Researcher: The target is an HTH cro/C1-type domain-containing protein from Rhodospirillales.

Target sequence: MTNINFNNVINRLKAAGKIKSEADMGNLLGKGPSYVSSRKSKNRPPSLDALTHLAFNLEQDIQEFQDEAREGLASVEEWESASILWELQNEVFAVIRETVQRDRPEVFDRHPELKRMTSWIKD

Starting minibinder: SEEELAEAAQAAFDYLLEEYLRRESSSSSDGEGDGMSEEVRDAMFDFLDSFRRYRFEVLLALIRAL

Predicted structure:
């Protein structure tokens, strides 16, 4: 629930056409090509920094899709890919919220408005 | 509530996708019977863009608070 499943996310990003390999996933996380394999071998989730880089990259992809789809330029394949990315982005935000609650709970104590602002993010 | 906004954004996304697929499968000429006016379609895209921008602002505010 609180941890992102690397293989699931990688498979979905491959299905959306955003990466070809586990090494490419490292780039989306703002890290090197061995980041994912290293984290998997230690049974460690991605860091908060890596998660925020992923969220930034997905947001840019979704923005580009929405601009093209609005103009009637998006193909069926691009719609299907964007549907995957849209669901992933909501899940990434949920993991970010949970990671802050677990590892940095004082952030929400200092900024109770942020806890309310993230309430749209499911469990 | 924010949860309702997120659910509405997902619904708008799904509705726009289904409308696109309907247009692709029909291949008939356009018209008012096509299900969604251009004005409604634009409003749904505006809503999606507003929600996406709000989500991004939340991310930035969270990062700054760390």
């Amino acid at each position: 629930m609180t941890n992102i499943n690397f293989n699931n996310v990688i498979n979905r990003l491959k299905a959306a056409g955003k990466i070809k390999s586990e090494a490419d996933m490292g780039n989306l996380l703002g890290k090197g090509p061995s980041y994912v394999s290293s984290r998997k071998s230690k049974n460690r989730p991605p860091s908060l920094d890596a998660l925020t880089h992923l969220a930034f990259n997905l947001e840019q992809d979704i923005q580009e899709f929405q601009d093209e789809a609005r103009e009637g330029l998006a193909s069926v394949e691009e719609w299907e890919s964007a549907s995957i990315l849209w669901e992933l982005q909501n899940e990434v935000f949920a993991v970010i919220r949970e990671t802050v609650q677990r590892d940095r709970p004082e952030v929400f104590d200092r900024h109770p408005e942020l806890k309310r602002m993230t309430s749209w993010i499911k469990d | 509530s924010e949860e309702e906004l997120a659910e509405a954004a997902q619904a708008a996304f799904d509705y726009l996708l289904e409308e696109y697929l309907r247009r692709e499968s029909s291949s008939s000429s356009d018209g008012e019977g096509d299900g969604m006016s251009e004005e409604v379609r634009d409003a749904m895209f505006d809503f999606l863009d507003s929600f996406r921008r709000y989500r991004f602002e939340v991310l930035l505010a969270l990062i700054r608070a760390l």

Modeller: All structures and outcomes here are computed predictions, not measurements.

Researcher: The first round pairs E2W with Y54L in the binder. E2 forms a salt bridge with target R116 and touches target W120, while Y54 hydrogen-bonds to the backbone of target M117. What happens?

Modeller: The pair is predicted to be harmless, and the starting design remains the current lead. W2 lies against target M117 and W120, while L54 hardly reaches M117. New packing may offset the lost polar contacts.

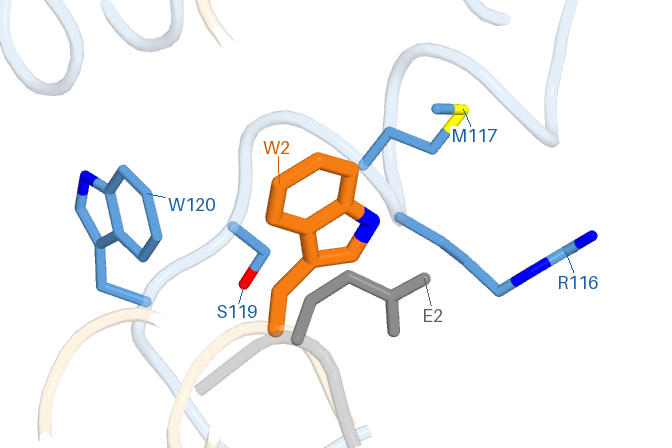
E2W beside target R116, M117 and W120, with the old side chain gray, the new one orange and target residues blue. The close-ups each come from a single predicted structure, whose polar contacts are dashed; the description keeps to bonds found in a majority of the models.

Researcher: What about F45D? That phenylalanine, in the binder's second helix, rests on target A69, R70 and W79.

Modeller: It underperforms the current lead in silico. Aspartate keeps only target R70, adding a backbone hydrogen bond. A small charged group probably cannot replace the ring's nonpolar surface.

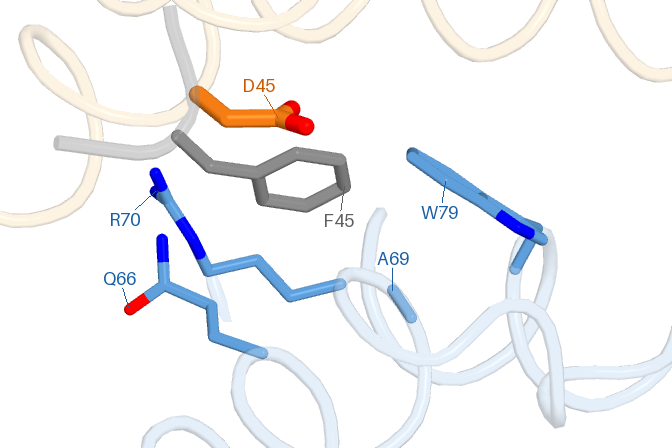
F45D with target A69, R70 and W79.

Researcher: Binder F51 touches target W86 and W120. How does F51L fare?

Modeller: Predicted affinity falls. Leucine only grazes the two tryptophans, suggesting that spanning them takes a larger, flatter side chain.

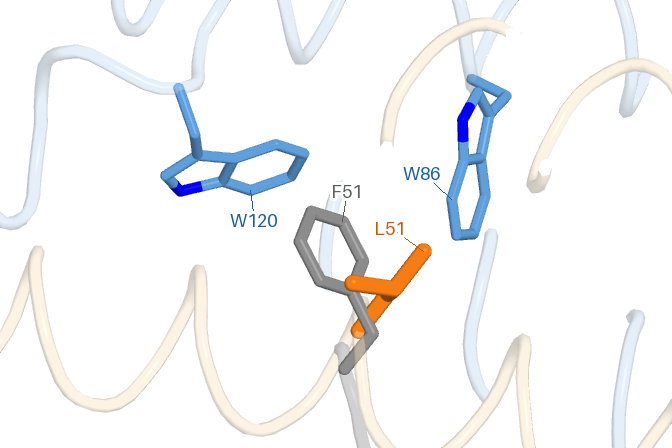
F51L with target W86 and W120.

Researcher: In the binder's first helix, L21 just brushes target V76. And L21M?

Modeller: It scores about level with the current lead and is not kept. The flexible methionine settles against V76, but that contact seems to add little.

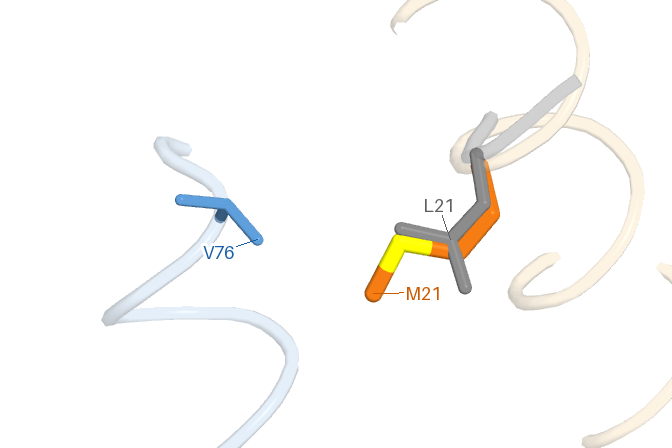
L21M beside target V76.

Researcher: Next come Y54E and R55Q together. Binder Y54 bonds to the target's M117 backbone. Binder R55 pairs with target E59, hydrogen-bonds to target N90 and touches target Q89, F93 and W120.

Modeller: Predicted affinity holds steady, and neither swap is kept. E54 scarcely meets target M117, and Q55 retains only the packing on target F93 and W120. The lost polar bonds may be dispensable, or offset by new contacts farther along the helix.

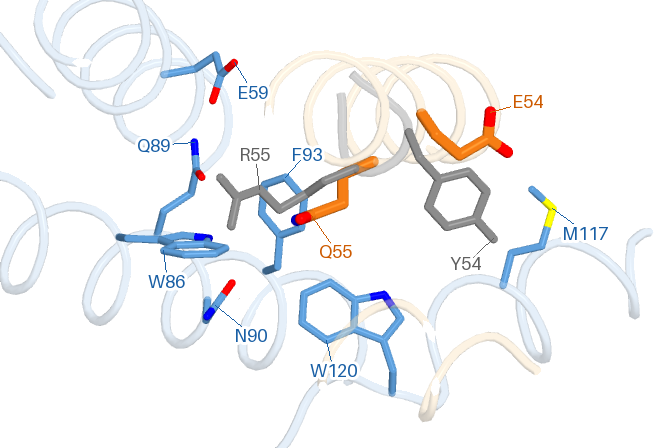
R55Q and Y54E with target E59, N90, F93, M117 and W120.

Researcher: Binder R41 lies along target R70 and hydrogen-bonds to the target backbone at A69 and R70. What does R41Q do?

Modeller: It is expected to hurt. Glutamine finds no stable contact, and binder D42 loses its salt bridge to target R70. Arginine's reach and hydrogen-bond donors likely anchor this part of the binder.

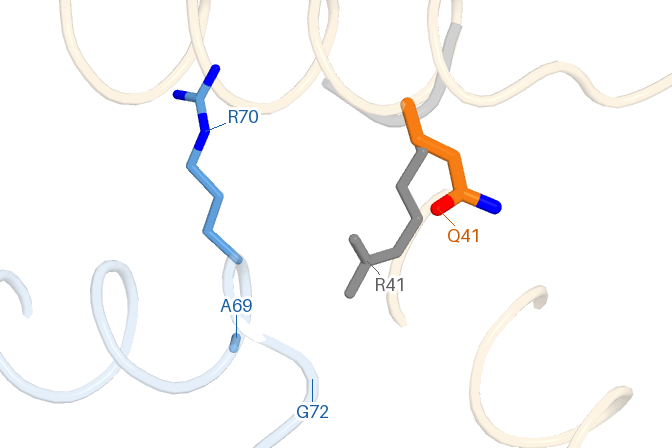
R41Q with target A69, R70 and G72.

Researcher: How about L16V with I63M? Binder L16 touches target W79, and binder I63 sits on target T52 and F56.

Modeller: The pair scores below the current lead. V16 still meets W79, but M63 leaves target F56 and only skims T52. That lost packing may be responsible, though the swaps cannot be judged separately.

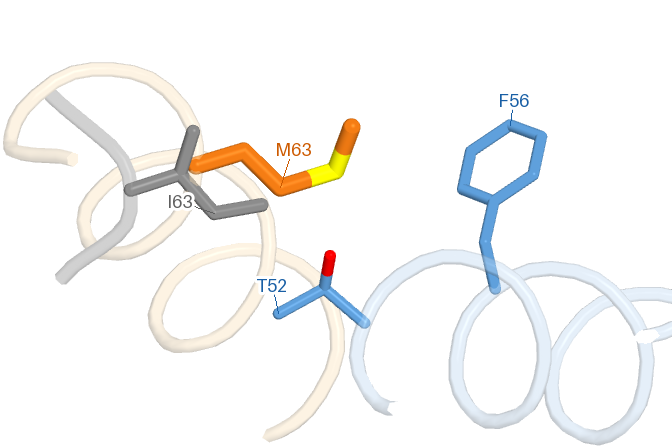
I63M with target T52 and F56.

Researcher: Binder E3 has only glancing contact with target S119 and W120. Does E3A matter?

Modeller: It is predicted to be harmless and is not carried forward. Alanine is just as peripheral, which probably explains the tie.

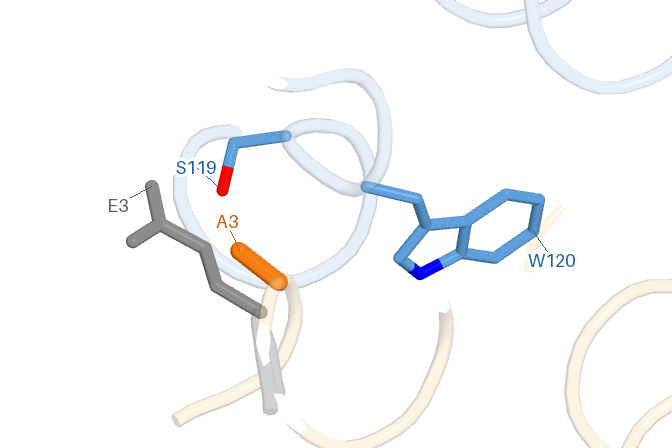
E3A near target S119 and W120.

Researcher: And D49W, where the binder's aspartate hardly touches target Q66?

Modeller: That swap is predicted to be harmful. Tryptophan merely brushes target Q63 and Q66, while binder F51 loses its packing on target W120. The bulk may disturb its neighbours without finding a pocket.

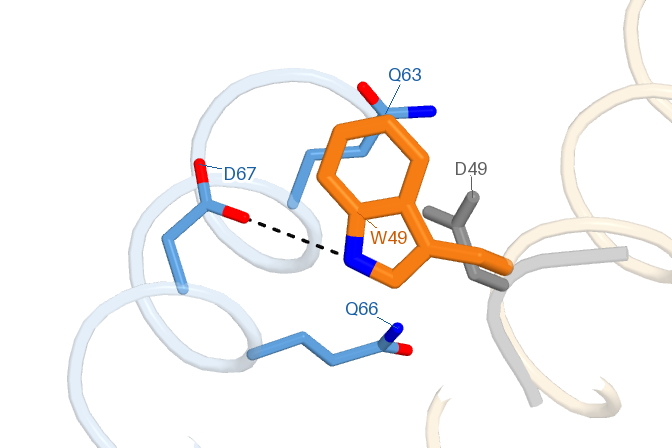
D49W with target Q63, Q66 and D67.

Researcher: The binder's terminal residue, L66, touches target L48 and makes a backbone hydrogen bond to target R104. What follows from L66A?

Modeller: It outperforms in silico and becomes the current lead. Alanine keeps the bond and rests on target V100 instead, so a small side chain may seat the terminus more easily. Distant contacts shift too, including a new hydrogen bond from binder R52 to target Q66, leaving the cause uncertain.

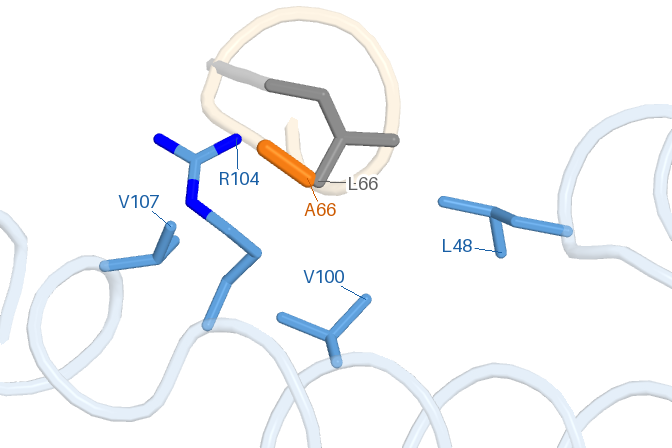
L66A with target L48, V100 and R104.

Researcher: On that design, binder F13 contacts target W79, A82, S83 and W86. How does F13W do?

Modeller: Predicted affinity rises, and the swap joins L66A in the current lead. Tryptophan keeps those partners, adds target I62, F65 and Q66, and hydrogen-bonds to target S83. Its larger ring probably fills this mostly nonpolar pocket better, while offering an NH donor that phenylalanine lacks.

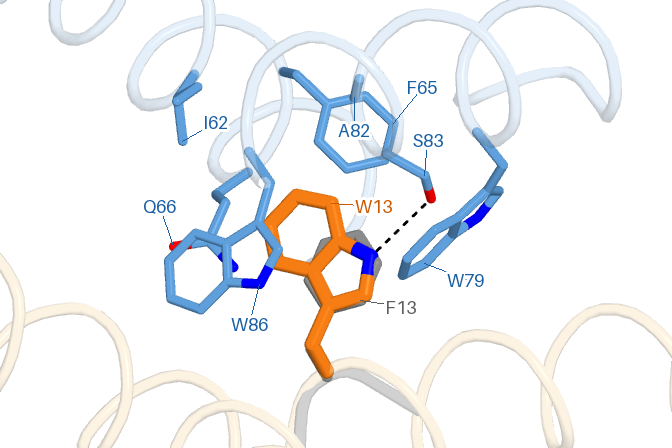
F13W with target I62, F65, Q66, W79, S83 and W86.

Researcher: Binder R41 still touches target R70 and bonds to the target backbone at A69 and R70. What about R41Y?

Modeller: It scores below the current lead. Tyrosine preserves the packing and the A69 bond but loses the R70 bond. As with glutamine, the likely shortcoming is failing to engage both backbone sites.

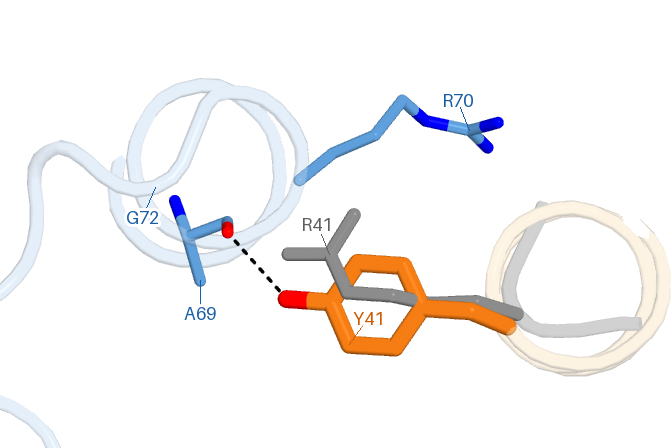
R41Y with target A69, R70 and G72.

Researcher: Binder Y54 now only grazes target M117. What does Y54T change?

Modeller: Predicted affinity falls. Threonine has no lasting target contact, and binder Q10 lets go of target W86. The local contacts do not explain this well, since leucine and glutamate were tolerated here, albeit in paired swaps on the starting design.

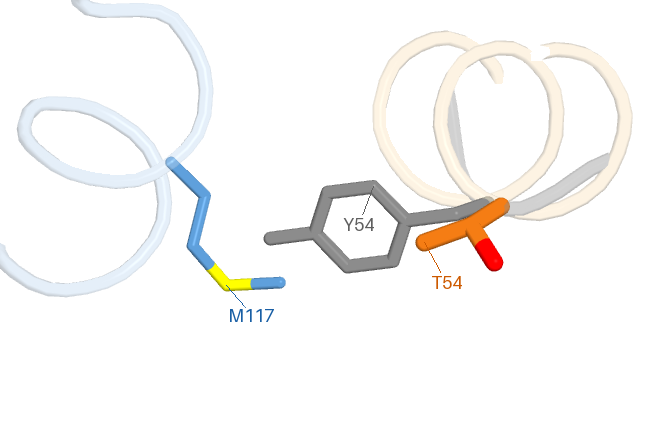
Y54T near target M117.

Researcher: This round combines Y20G and L48S. Binder Y20 covers target S75, V76 and W79 and bonds to the V76 backbone, while binder L48 touches target Q66.

Modeller: The pair scores far below the current lead. G20 barely reaches W79, S48 hydrogen-bonds to Q66, and binder W13 loses its packing on target W79 and its bond to target S83. Glycine may loosen the first helix and serine removes nonpolar bulk, so either could contribute.

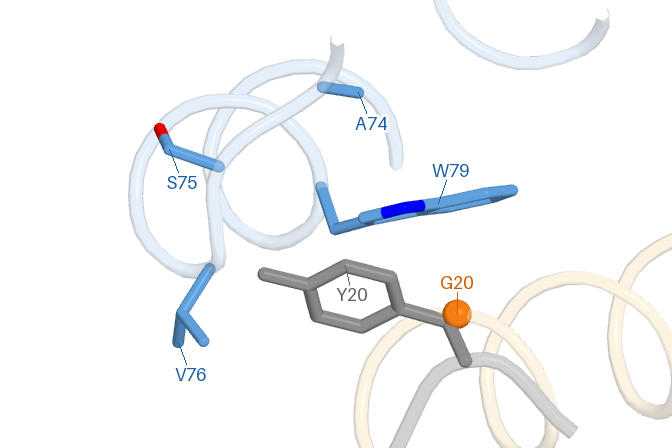
Y20G with target S75, V76 and W79.

Researcher: Binder L17 leans on target W79. How does L17I compare?

Modeller: It underperforms in silico. Isoleucine still touches W79, so the contacts offer little explanation. Its branching close to the backbone may suit this helix less well.

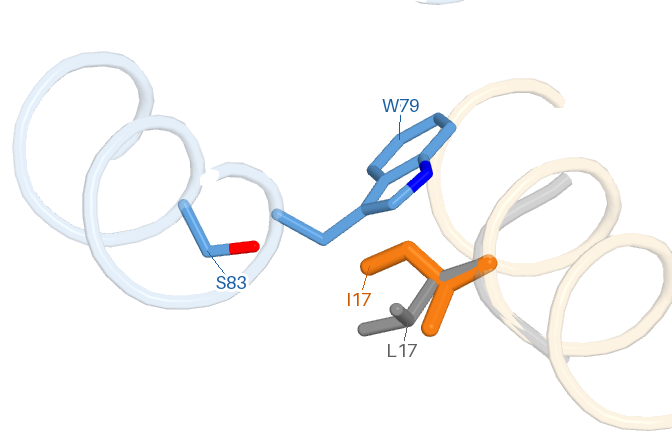
L17I with target W79 and S83.

Researcher: And L17E, replacing the same leucine against target W79?

Modeller: Predicted affinity is about unchanged, so the current lead stands. Glutamate keeps the W79 contact and hydrogen-bonds to target S83, perhaps compensating for its poorer hydrophobic character.

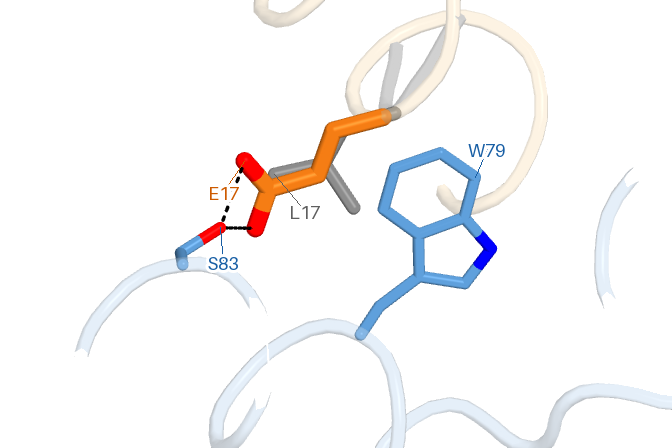
L17E with target W79 and S83.

Researcher: What about L17F with Y20E? Both original binder residues touch target W79, and Y20 also contacts target S75 and V76, bonding to the latter's backbone.

Modeller: The pair scores above the current lead, and both swaps are kept. F17 lies against target W79 and E80, E20 retains W79, and binder L21 and E24 now meet target V76. Broader aromatic packing may help while neighbours take over from the tyrosine, but neither swap can be credited alone.

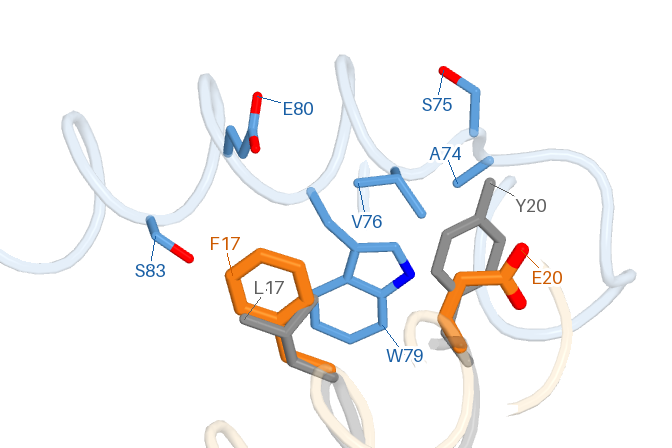
Y20E and L17F with target S75, V76, W79 and E80.

Researcher: Which design is best overall?

Modeller: The one carrying F13W, L17F, Y20E and L66A. It scores far above the start, and its interface is predicted with confidence.

Final sequence: SEEELAEAAQAAWDYLFEEELRRESSSSSDGEGDGMSEEVRDAMFDFLDSFRRYRFEVLLALIRAA

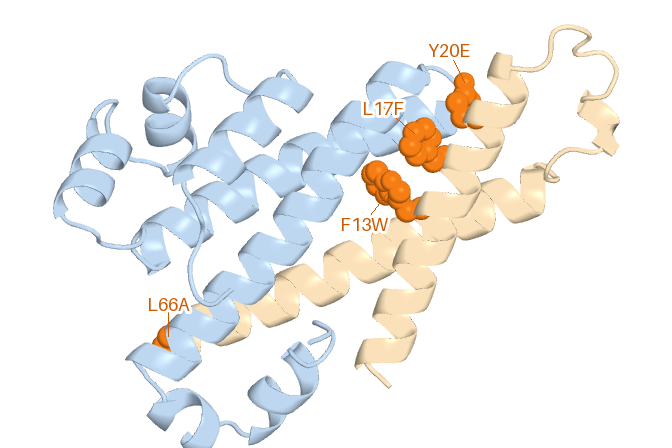
The whole final complex, with the target pale blue, the binder pale orange and side chains that differ from the start as orange spheres.

Researcher: What does this target want from a binder?

Modeller: The predictions favor aromatic packing around target W79 and W86: tryptophan at binder position 13 and phenylalanine at 51, plus phenylalanine at 17 when paired with glutamate at 20. Near target A69 and R70, they favor phenylalanine at binder position 45 and arginine at 41, which bonds to both backbone sites. The binder's second helix ends in nonpolar contacts through L59, L62 and I63, with alanine preferred over leucine at 66.

They argue against shrinking binder F45 or F51, replacing R41, or placing tryptophan at 49, isoleucine at 17 or threonine at 54. They also disfavor L16V with I63M and, most strongly, Y20G with L48S.